# Minibinder variants against deoxyuridine 5'-triphosphate nucleotidohydrolase

Target, deoxyuridine 5'-triphosphate nucleotidohydrolase: MKIKLEIKRLPHGANLPFPSYASEGAAGMDVVSAEDVILQPMQRYPVKTGFAVAIPNGYEIQVRARSGLALKHGIACPNAPGTIDSDYRGEVKILLINLGSEAFEIKRGDRIAQLILASVTQAVFCEVTDLDDTQRGHNGFGSTGI

Starting binder: GSDTQAERVEQMRKFLKTVGKEFLKLGADKKDIDKFKKIAIEIVEAKSKKEEAKKMKELEKAAKKMIKNAKDPAGTKALVPEFLQVLKAIVADK

Modelled complex:
């Protein structure tokens, strides 16, 4: 099922492709950088994309690192999966960190991340005095606590 | 492919050098960092998914100890999943 997603091009995003799926079955859209930037080792930087989106209520956009950049250069997304909420109207920016030992150059137009449109379920709390027992019981985080 | 076990291990060692320095800056114990690094290399070296899964559980335990003993536990905890993105990418490479 496809969901309509309104997108606004910003001036510095001129002539760049909007995010697109590489194949029909792809879970994520490739997104490109709207700027040139050099990431030093351990530097975090919010890379501009040159567009903004209106995400429908009940959805979010998750940001994921590209496996090729992670493999070859140690590029990761802090706070992955990053979340863009449905009420955000500012420029989409891709937060990256360089975990490699060498500076990494991003050129305008480079594919830097994937965007995944995902449904969001909000909770409504119902306070109780006791919780039902389960097989897992009180063993949160798979018994390791992480 | 051209990616051998030795090439994957070498690449992981380079990333661990950078990340290990950051764990030190966050106040993690050197012994905990060294154990974390050793297990990460063993995961890359693993020859079966069963061995890989066992070592991943060991890495989780080592990460918990490193986080608990660090001067900045929150910062140390935040860096672990960023590193895991890189580790998983190297392990998945074929």
């Amino acid at each position: 099922m496809k969901i309509k997603l309104e997108i606004k091009r910003l001036p510095h995003g001129a002539n760049l492709p909007f995010p697109s799926y590489a194949s029909e079955g792809a879970a994520g859209m490739d997104v490109v950088s709207a700027e040139d930037v050099i990431l030093q080792p351990m530097q975090r930087y919010p890379v501009k994309t040159g567009f903004a989106v209106a995400i429908p209520n009940g959805y979010e956009i998750q940001v994921r690192a590209r496996s090729g950049l992670a493999l070859k250069h140690g590029i990761a997304c802090p706070n992955a999966p990053g979340t863009i909420d449905s009420d955000y109207r500012g420029e989409v920016k891709i937060l990256l960190i360089n975990l490699g030992s060498e500076a990494f150059e991003i050129k305008r137009g480079d594919r830097i991340a994937q965007l995944i449109l995902a449904s969001v379920t909000q909770a409504v709390f119902c306070e109780v005095t006791d919780l039902d027992d389960t097989q897992r019981g009180h063993n949160g985080f798979g018994s390791t606590g992480i | 492919g051209s990616d051998t076990q030795a090439e994957r291990v070498e690449q992981m060692r380079k990333f661990l050098k950078t990340v290990g320095k950051e764990f030190l800056k966050l106040g993690a114990d050197k012994k905990d960092i060294d154990k974390f690094k050793k297990i990460a290399i063993e995961i890359v070296e693993a020859k079966s998914k069963k061995e890989e899964a066992k070592k991943m559980k060991e890495l989780e335990k080592a990460a918990k100890k490193m986080i608990k003993n660090a001067k900045d536990p929150a910062g140390t905890k935040a860096l672990v999943p960023e590193f895991l993105q890189v580790l998983k990418a190297i392990v998945a490479d074929k």

All structures and shifts in binding described here are computed predictions, not laboratory measurements.

## Helices 1 and 4 against the target's Ala70 to Gly100 region

Round 1 applies p.Glu82Ile to the starting binder, the first parent sequence, and predicted affinity is lower. On binder helix 4, Glu82 forms a salt bridge with target Arg44 and lies against Pro78 and Ile97. Isoleucine cannot keep the charge pair, but the variant has no reliable modelled position on the target, so the cause is uncertain.

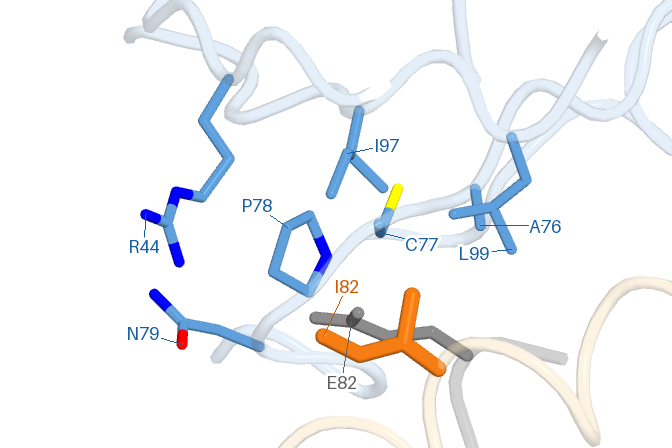
Close-up of p.Glu82Ile, with the old side chain in gray, the new one in orange and target residues, including Arg44, Pro78 and Ile97, in blue. Each close-up shows one of several predicted models, with close polar atoms joined by dashes; only those that persist from model to model count as bonds in the text.

Round 2, p.Phe15Tyr + p.Ala89Leu, gives a poorer predicted binder. In the parent sequence, Phe15 on helix 1 meets target His73, Gly74 and Gly100, while Ala89 on helix 4 sits against target Ala70 and Leu71. Both replacements add bulk and might crowd the interface, though their placement is too uncertain to blame either.

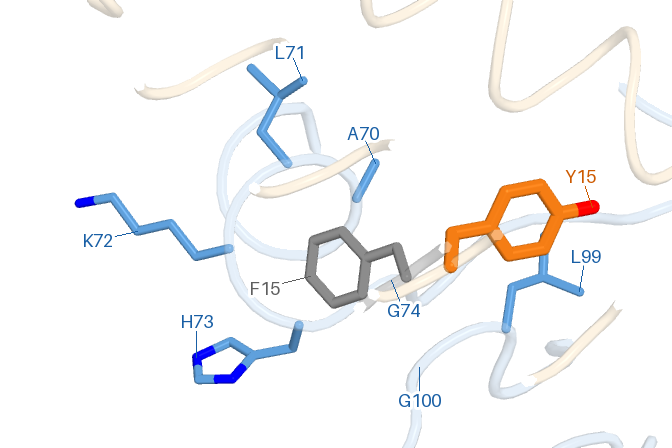
The p.Phe15Tyr change beside target His73, Gly74 and Gly100.

In round 3, the predicted effect of p.Phe15Met + p.Gln85Met is negative. Gln85 on binder helix 4 touches target Ala76 and hydrogen-bonds to the backbone of Cys77. Methionine lacks the amide that makes this bond, a plausible cost, but no dependable complex emerges and the two changes cannot be separated.

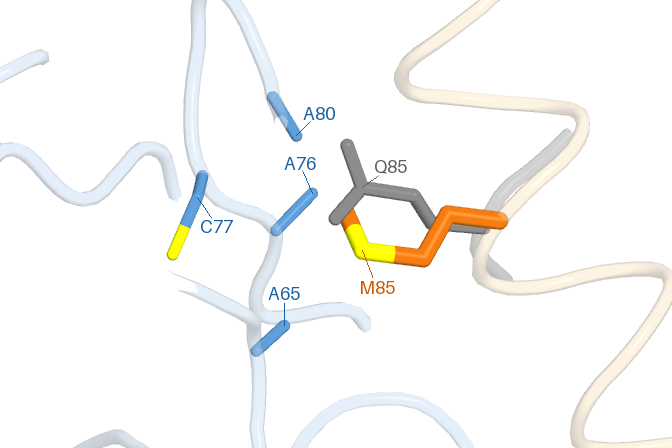
The p.Gln85Met change, overlaid on the parent sequence's pose, near target Ala76 and Cys77.

Round 4 tests p.Ala89Tyr alone, and the variant is expected to be a weaker binder. A large aromatic ring replaces the methyl group facing target Ala70 and Leu71. Where the ring would settle is unclear; it probably needs more room than this close approach of helices allows.

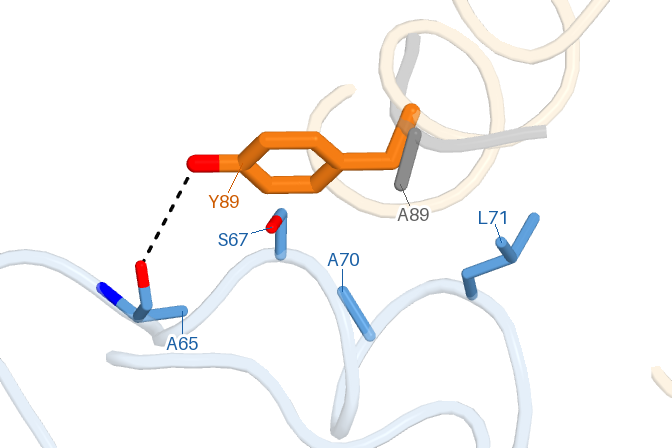
The p.Ala89Tyr change with target Ser67, Ala70 and Leu71.

With p.Ala89His in round 5, predicted affinity is lower. Histidine is smaller than tyrosine, yet it still brings a rigid, polar ring to the site where alanine meets nonpolar target Ala70 and Leu71. The binding arrangement is again unresolved, but both results suggest a need for a small side chain.

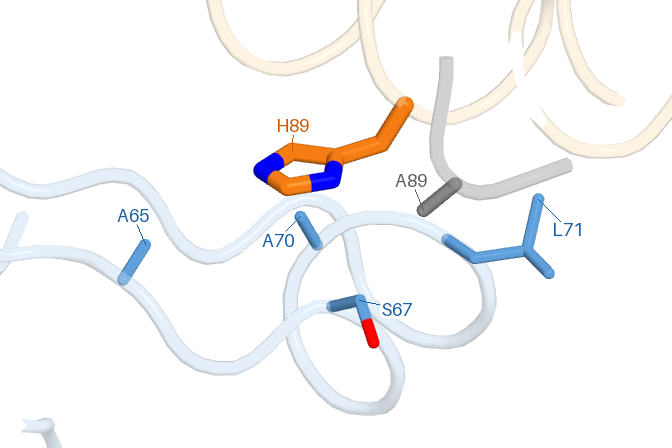
The p.Ala89His change with target Ala65, Ala70 and Leu71.

Round 6 combines p.Gln85Lys + p.Ala89Ser, and the predicted effect is negative. Lysine may not reproduce glutamine's bond to the target Cys77 backbone, and serine puts a hydroxyl where a methyl met target Ala70 and Leu71. Either could matter, and there is no trustworthy structure to decide between them.

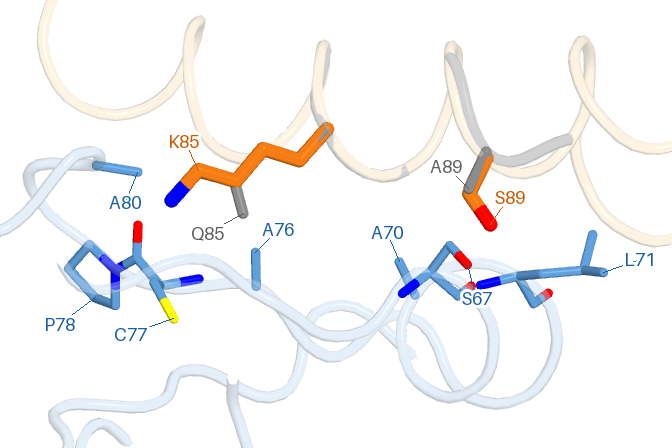
The p.Gln85Lys + p.Ala89Ser changes, overlaid on the parent sequence's pose, near target Ala70, Leu71, Ala76 and Cys77.

The round 7 variant, p.Glu60Pro + p.Glu82Asn, is a poorer predicted binder. Binder Glu60 only grazes target Thr144 and Ile146, but it lies in helix 3, which proline could distort. Asparagine at binder position 82 also gives up the charge that pairs with target Arg44. Both explanations are tentative, since the variant cannot be placed reliably.

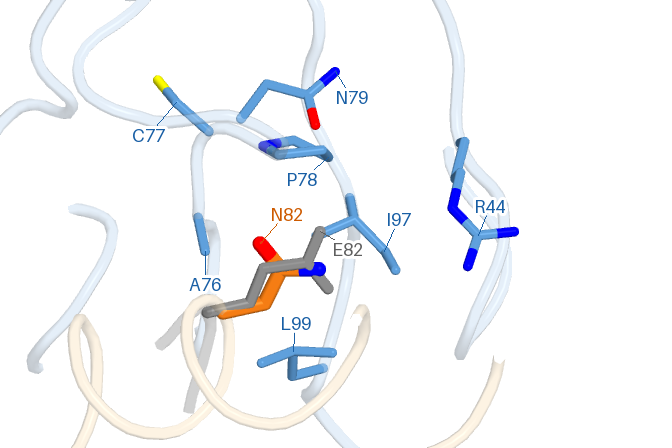
The p.Glu82Asn change near target Arg44, Pro78 and Ile97.

Round 8 introduces p.Phe15Leu + p.Ala89Pro, and predicted affinity is lower. Leucine removes the ring beside target His73 and Gly74. Proline, lacking a backbone amide hydrogen, may disrupt helix 4 where it meets target Ala70 and Leu71. No clear binding geometry results, and the pairing says little about leucine alone.

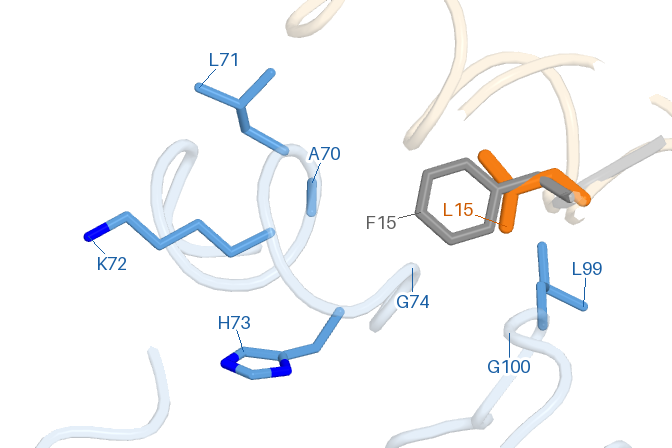
The p.Phe15Leu change beside target His73, Gly74 and Gly100.

## Helix 3 and the target's C-terminus

Round 9, p.Glu60Tyr, leaves predicted affinity about the same. Tyrosine rests against target Ile146, where glutamate only brushed that residue and Thr144. A contact at the very end of the target chain may be too mobile to add much.

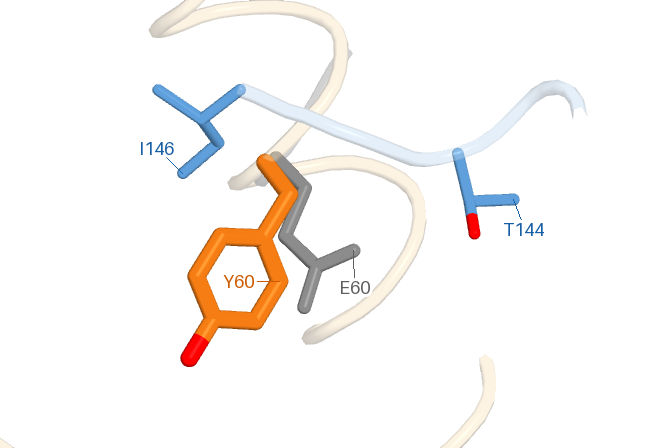
The p.Glu60Tyr change with target Thr144 and Ile146.

The predicted effect of p.Lys64Ile in round 10 is neutral. Lys64 on binder helix 3 makes marginal contact with target Thr144 and Gly145, and isoleucine makes none that persists. The lysine apparently contributes little to the interface.

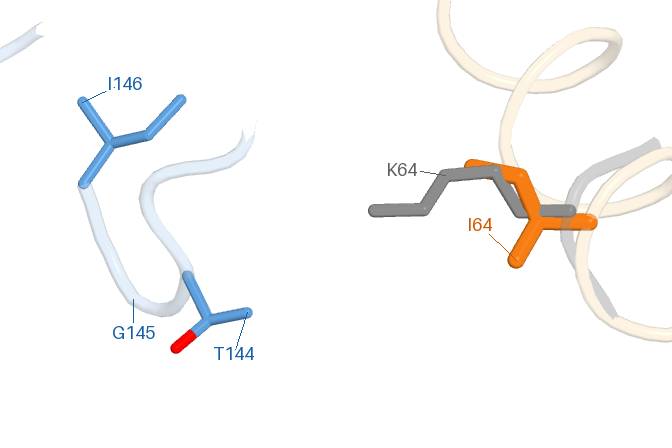
The p.Lys64Ile change with target Thr144, Gly145 and Ile146.

Round 11 tries p.Glu60Val, an equivalent predicted binder. The faint contact with target Thr144 and Ile146 disappears at no evident cost. Together with the tyrosine result, this suggests a peripheral position. No change so far is carried forward.

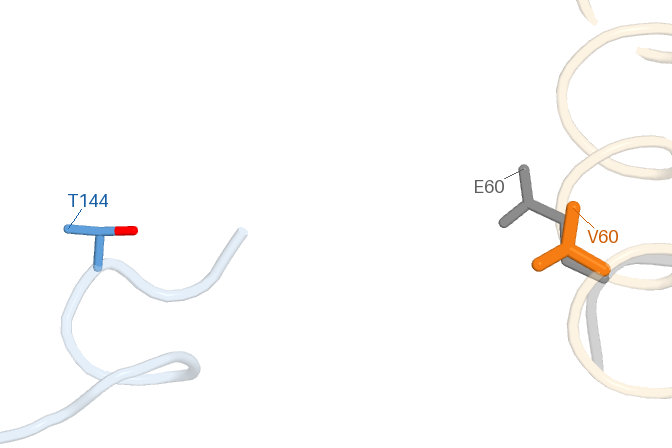
The p.Glu60Val change near target Thr144.

## The target surface around Pro78, Leu99 and Gly100

In round 12, p.Thr18Ile is expected to make a weaker binder. Thr18 on binder helix 1 nestles against target Met42, Leu99 and Gly100 and hydrogen-bonds to the Gly100 backbone. Isoleucine keeps the branched shape but is larger and has no hydroxyl. Losing that bond is a likely cause, although the variant's own contacts cannot be established.

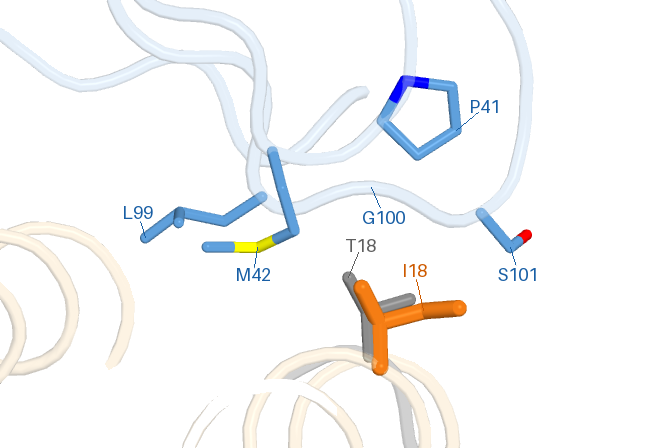
The p.Thr18Ile change among target Met42, Leu99 and Gly100.

Round 13 makes p.Phe15Val, and predicted affinity is far higher. Phenylalanine lay against target His73, Gly74 and Gly100, whereas valine only skims Gly74 and Leu99. Meanwhile, binder Val86 gains contact with target Ala70. Valine's own contacts do not explain so large a gain; removing the ring may let helix 4 seat more closely. The earlier methionine and leucine variants also removed it, but each carried a second change that could have masked a benefit. This variant becomes the parent sequence.

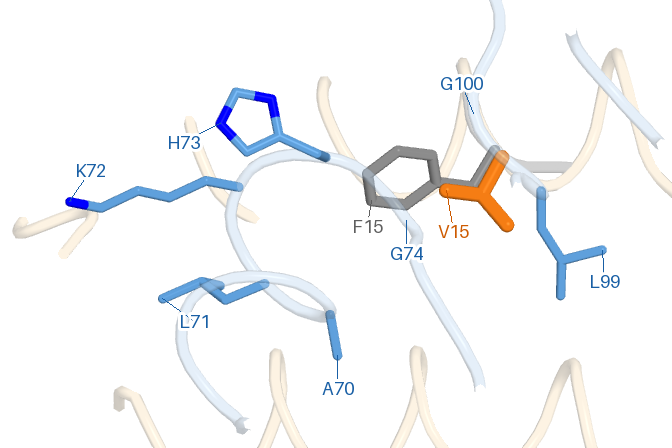
The p.Phe15Val change beside target His73, Gly74, Leu99 and Gly100.

Round 14 applies p.Glu82Ile to this parent sequence, and the result is a better predicted binder. The salt bridge to target Arg44 and the contact with Ile97 give way to nonpolar packing against Pro78 and Leu99. The same change was unfavorable in round 1, when the binder still had Phe15. A hydrophobic side chain here may therefore pay off only once the helices can seat properly, a reminder that a change's effect depends on its background. Ile82 joins Val15 in the parent sequence.

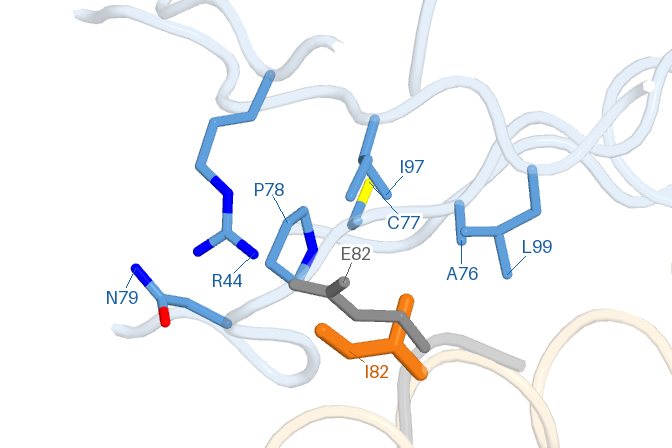
The p.Glu82Ile change with target Arg44, Pro78, Ile97 and Leu99.

For round 15, p.Asp3Met + p.Ile82Leu, the predicted effect is positive. Asp3, in the binder's N-terminal loop, had no lasting target contact, while methionine reaches target Leu71 and Lys72. Binder Leu82 keeps target Pro78 and exchanges Leu99 for Ala76 and Ile97. Binder Gln11 also gains a hydrogen bond to the target Lys72 backbone. Methionine may anchor the loop, and leucine's shape may suit its patch better, but neither is tested alone. Both are carried forward.

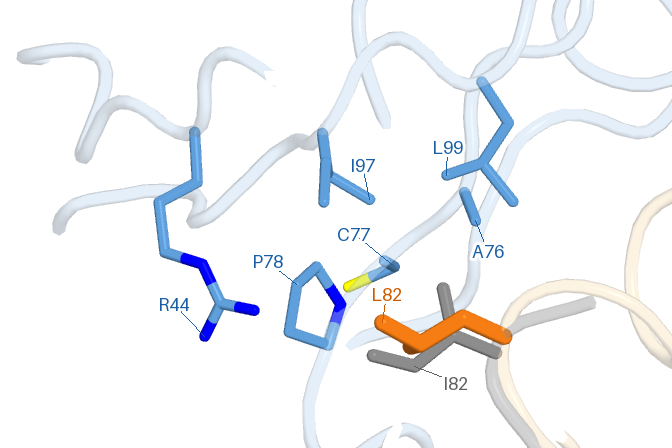
The p.Ile82Leu change among target Ala76, Pro78, Ile97 and Leu99.

## Target Leu71, Lys72 and the neighboring loops

Round 16 brings p.Met3Ile, with essentially unchanged predicted affinity. Isoleucine retains target Leu71 but loses Lys72, and the bond from binder Gln11 to the target Lys72 backbone goes too. These Lys72 interactions thus seem dispensable. The parent sequence keeps Met3.

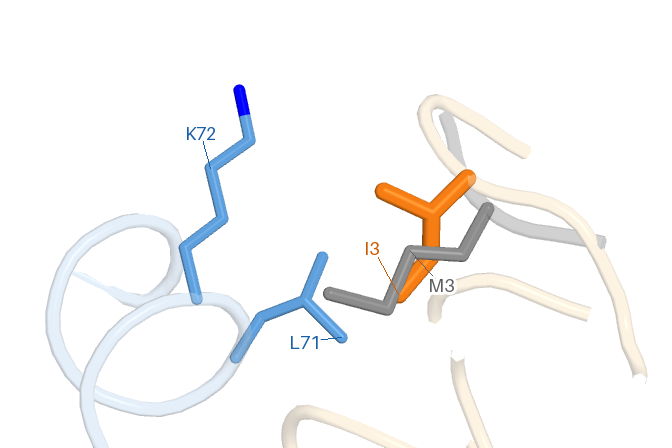
The p.Met3Ile change with target Leu71 and Lys72.

In round 17, p.Val15Ile gives a comparable predicted binder. Isoleucine settles against target Leu99, where valine lightly touches Gly74, Leu99 and Gly100. Either beta-branched side chain appears to fit, with no evident reward for the extra carbon. Val15 stays.

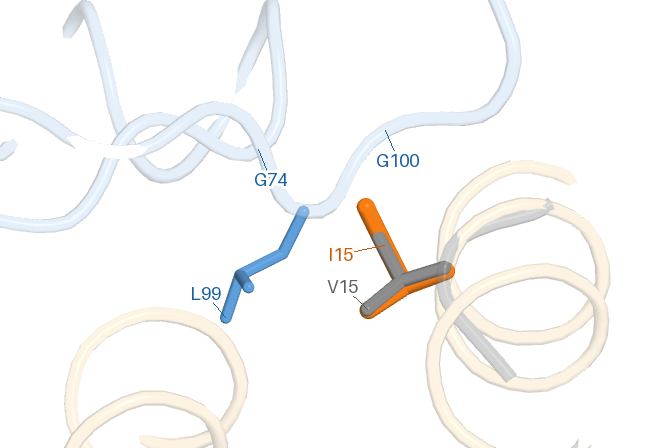
The p.Val15Ile change beside target Gly74, Leu99 and Gly100.

Round 18, p.Ile90Val, has a neutral predicted effect. Both side chains on binder helix 4 contact target Leu71, so the shorter one seems sufficient to cover it. The parent sequence retains Ile90.

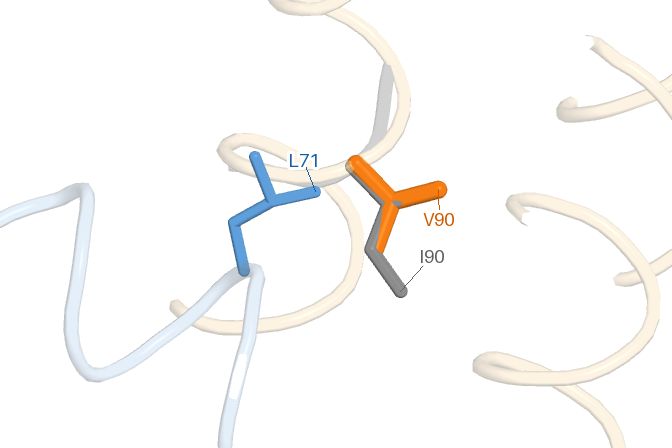
The p.Ile90Val change next to target Leu71.

Round 19 pairs p.Gln11Arg + p.Leu82Asp, and the variant is expected to be a far weaker binder. On helix 1, arginine leans on target Lys72 and keeps the bond to its backbone, but loses glutamine's bond to the Leu71 backbone. Aspartate still meets target Pro78 and Ile97 but loses Ala76, while binder Leu79 gains contact with target Met42. Unlike the original glutamate, aspartate shows no salt bridge to target Arg44, so an unpaired charge on a nonpolar patch may be costly. The share due to each change is unknown, and neither is kept.

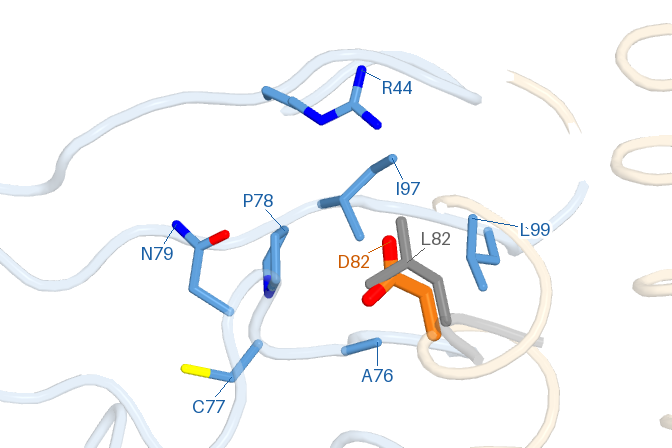
The p.Leu82Asp change with target Arg44, Ala76, Pro78 and Ile97.

## The whole interface

The best design is the round 15 variant, p.Asp3Met + p.Phe15Val + p.Glu82Leu relative to the start, and its predicted affinity is far higher than the starting binder's.

Final binder: GSMTQAERVEQMRKVLKTVGKEFLKLGADKKDIDKFKKIAIEIVEAKSKKEEAKKMKELEKAAKKMIKNAKDPAGTKALVPLFLQVLKAIVADK

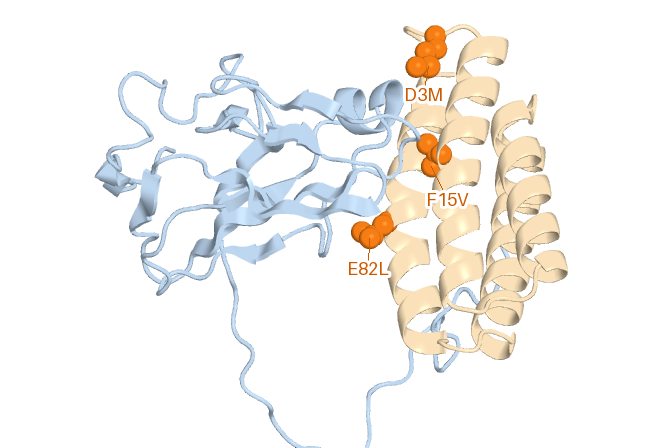
The whole final complex, with the target in pale blue, the binder in pale orange and side chains that differ from the start as orange spheres.

The predictions favor an interface carried by binder helices 1 and 4. Position 15 does best with a compact, branched side chain, valine or isoleucine, in place of phenylalanine. With Val15 present, position 82 favors leucine or isoleucine against the patch around target Pro78. Target Leu71 is covered by binder Ala89, Asp93, isoleucine or valine at 90, and methionine or isoleucine at 3. Binder Val19, Glu22 and Val86 also make modelled contacts, though alternatives are untested.

The predictions also favor keeping binder Gln11, Thr18 and Gln85, which hydrogen-bond to the target backbone, although only Thr18 is changed in isolation. They disfavor rings at binder position 89 and, less certainly because those changes come paired, aspartate at 82 and proline within helices. Helix 3 contacts with the target's C-terminus offer little predicted benefit.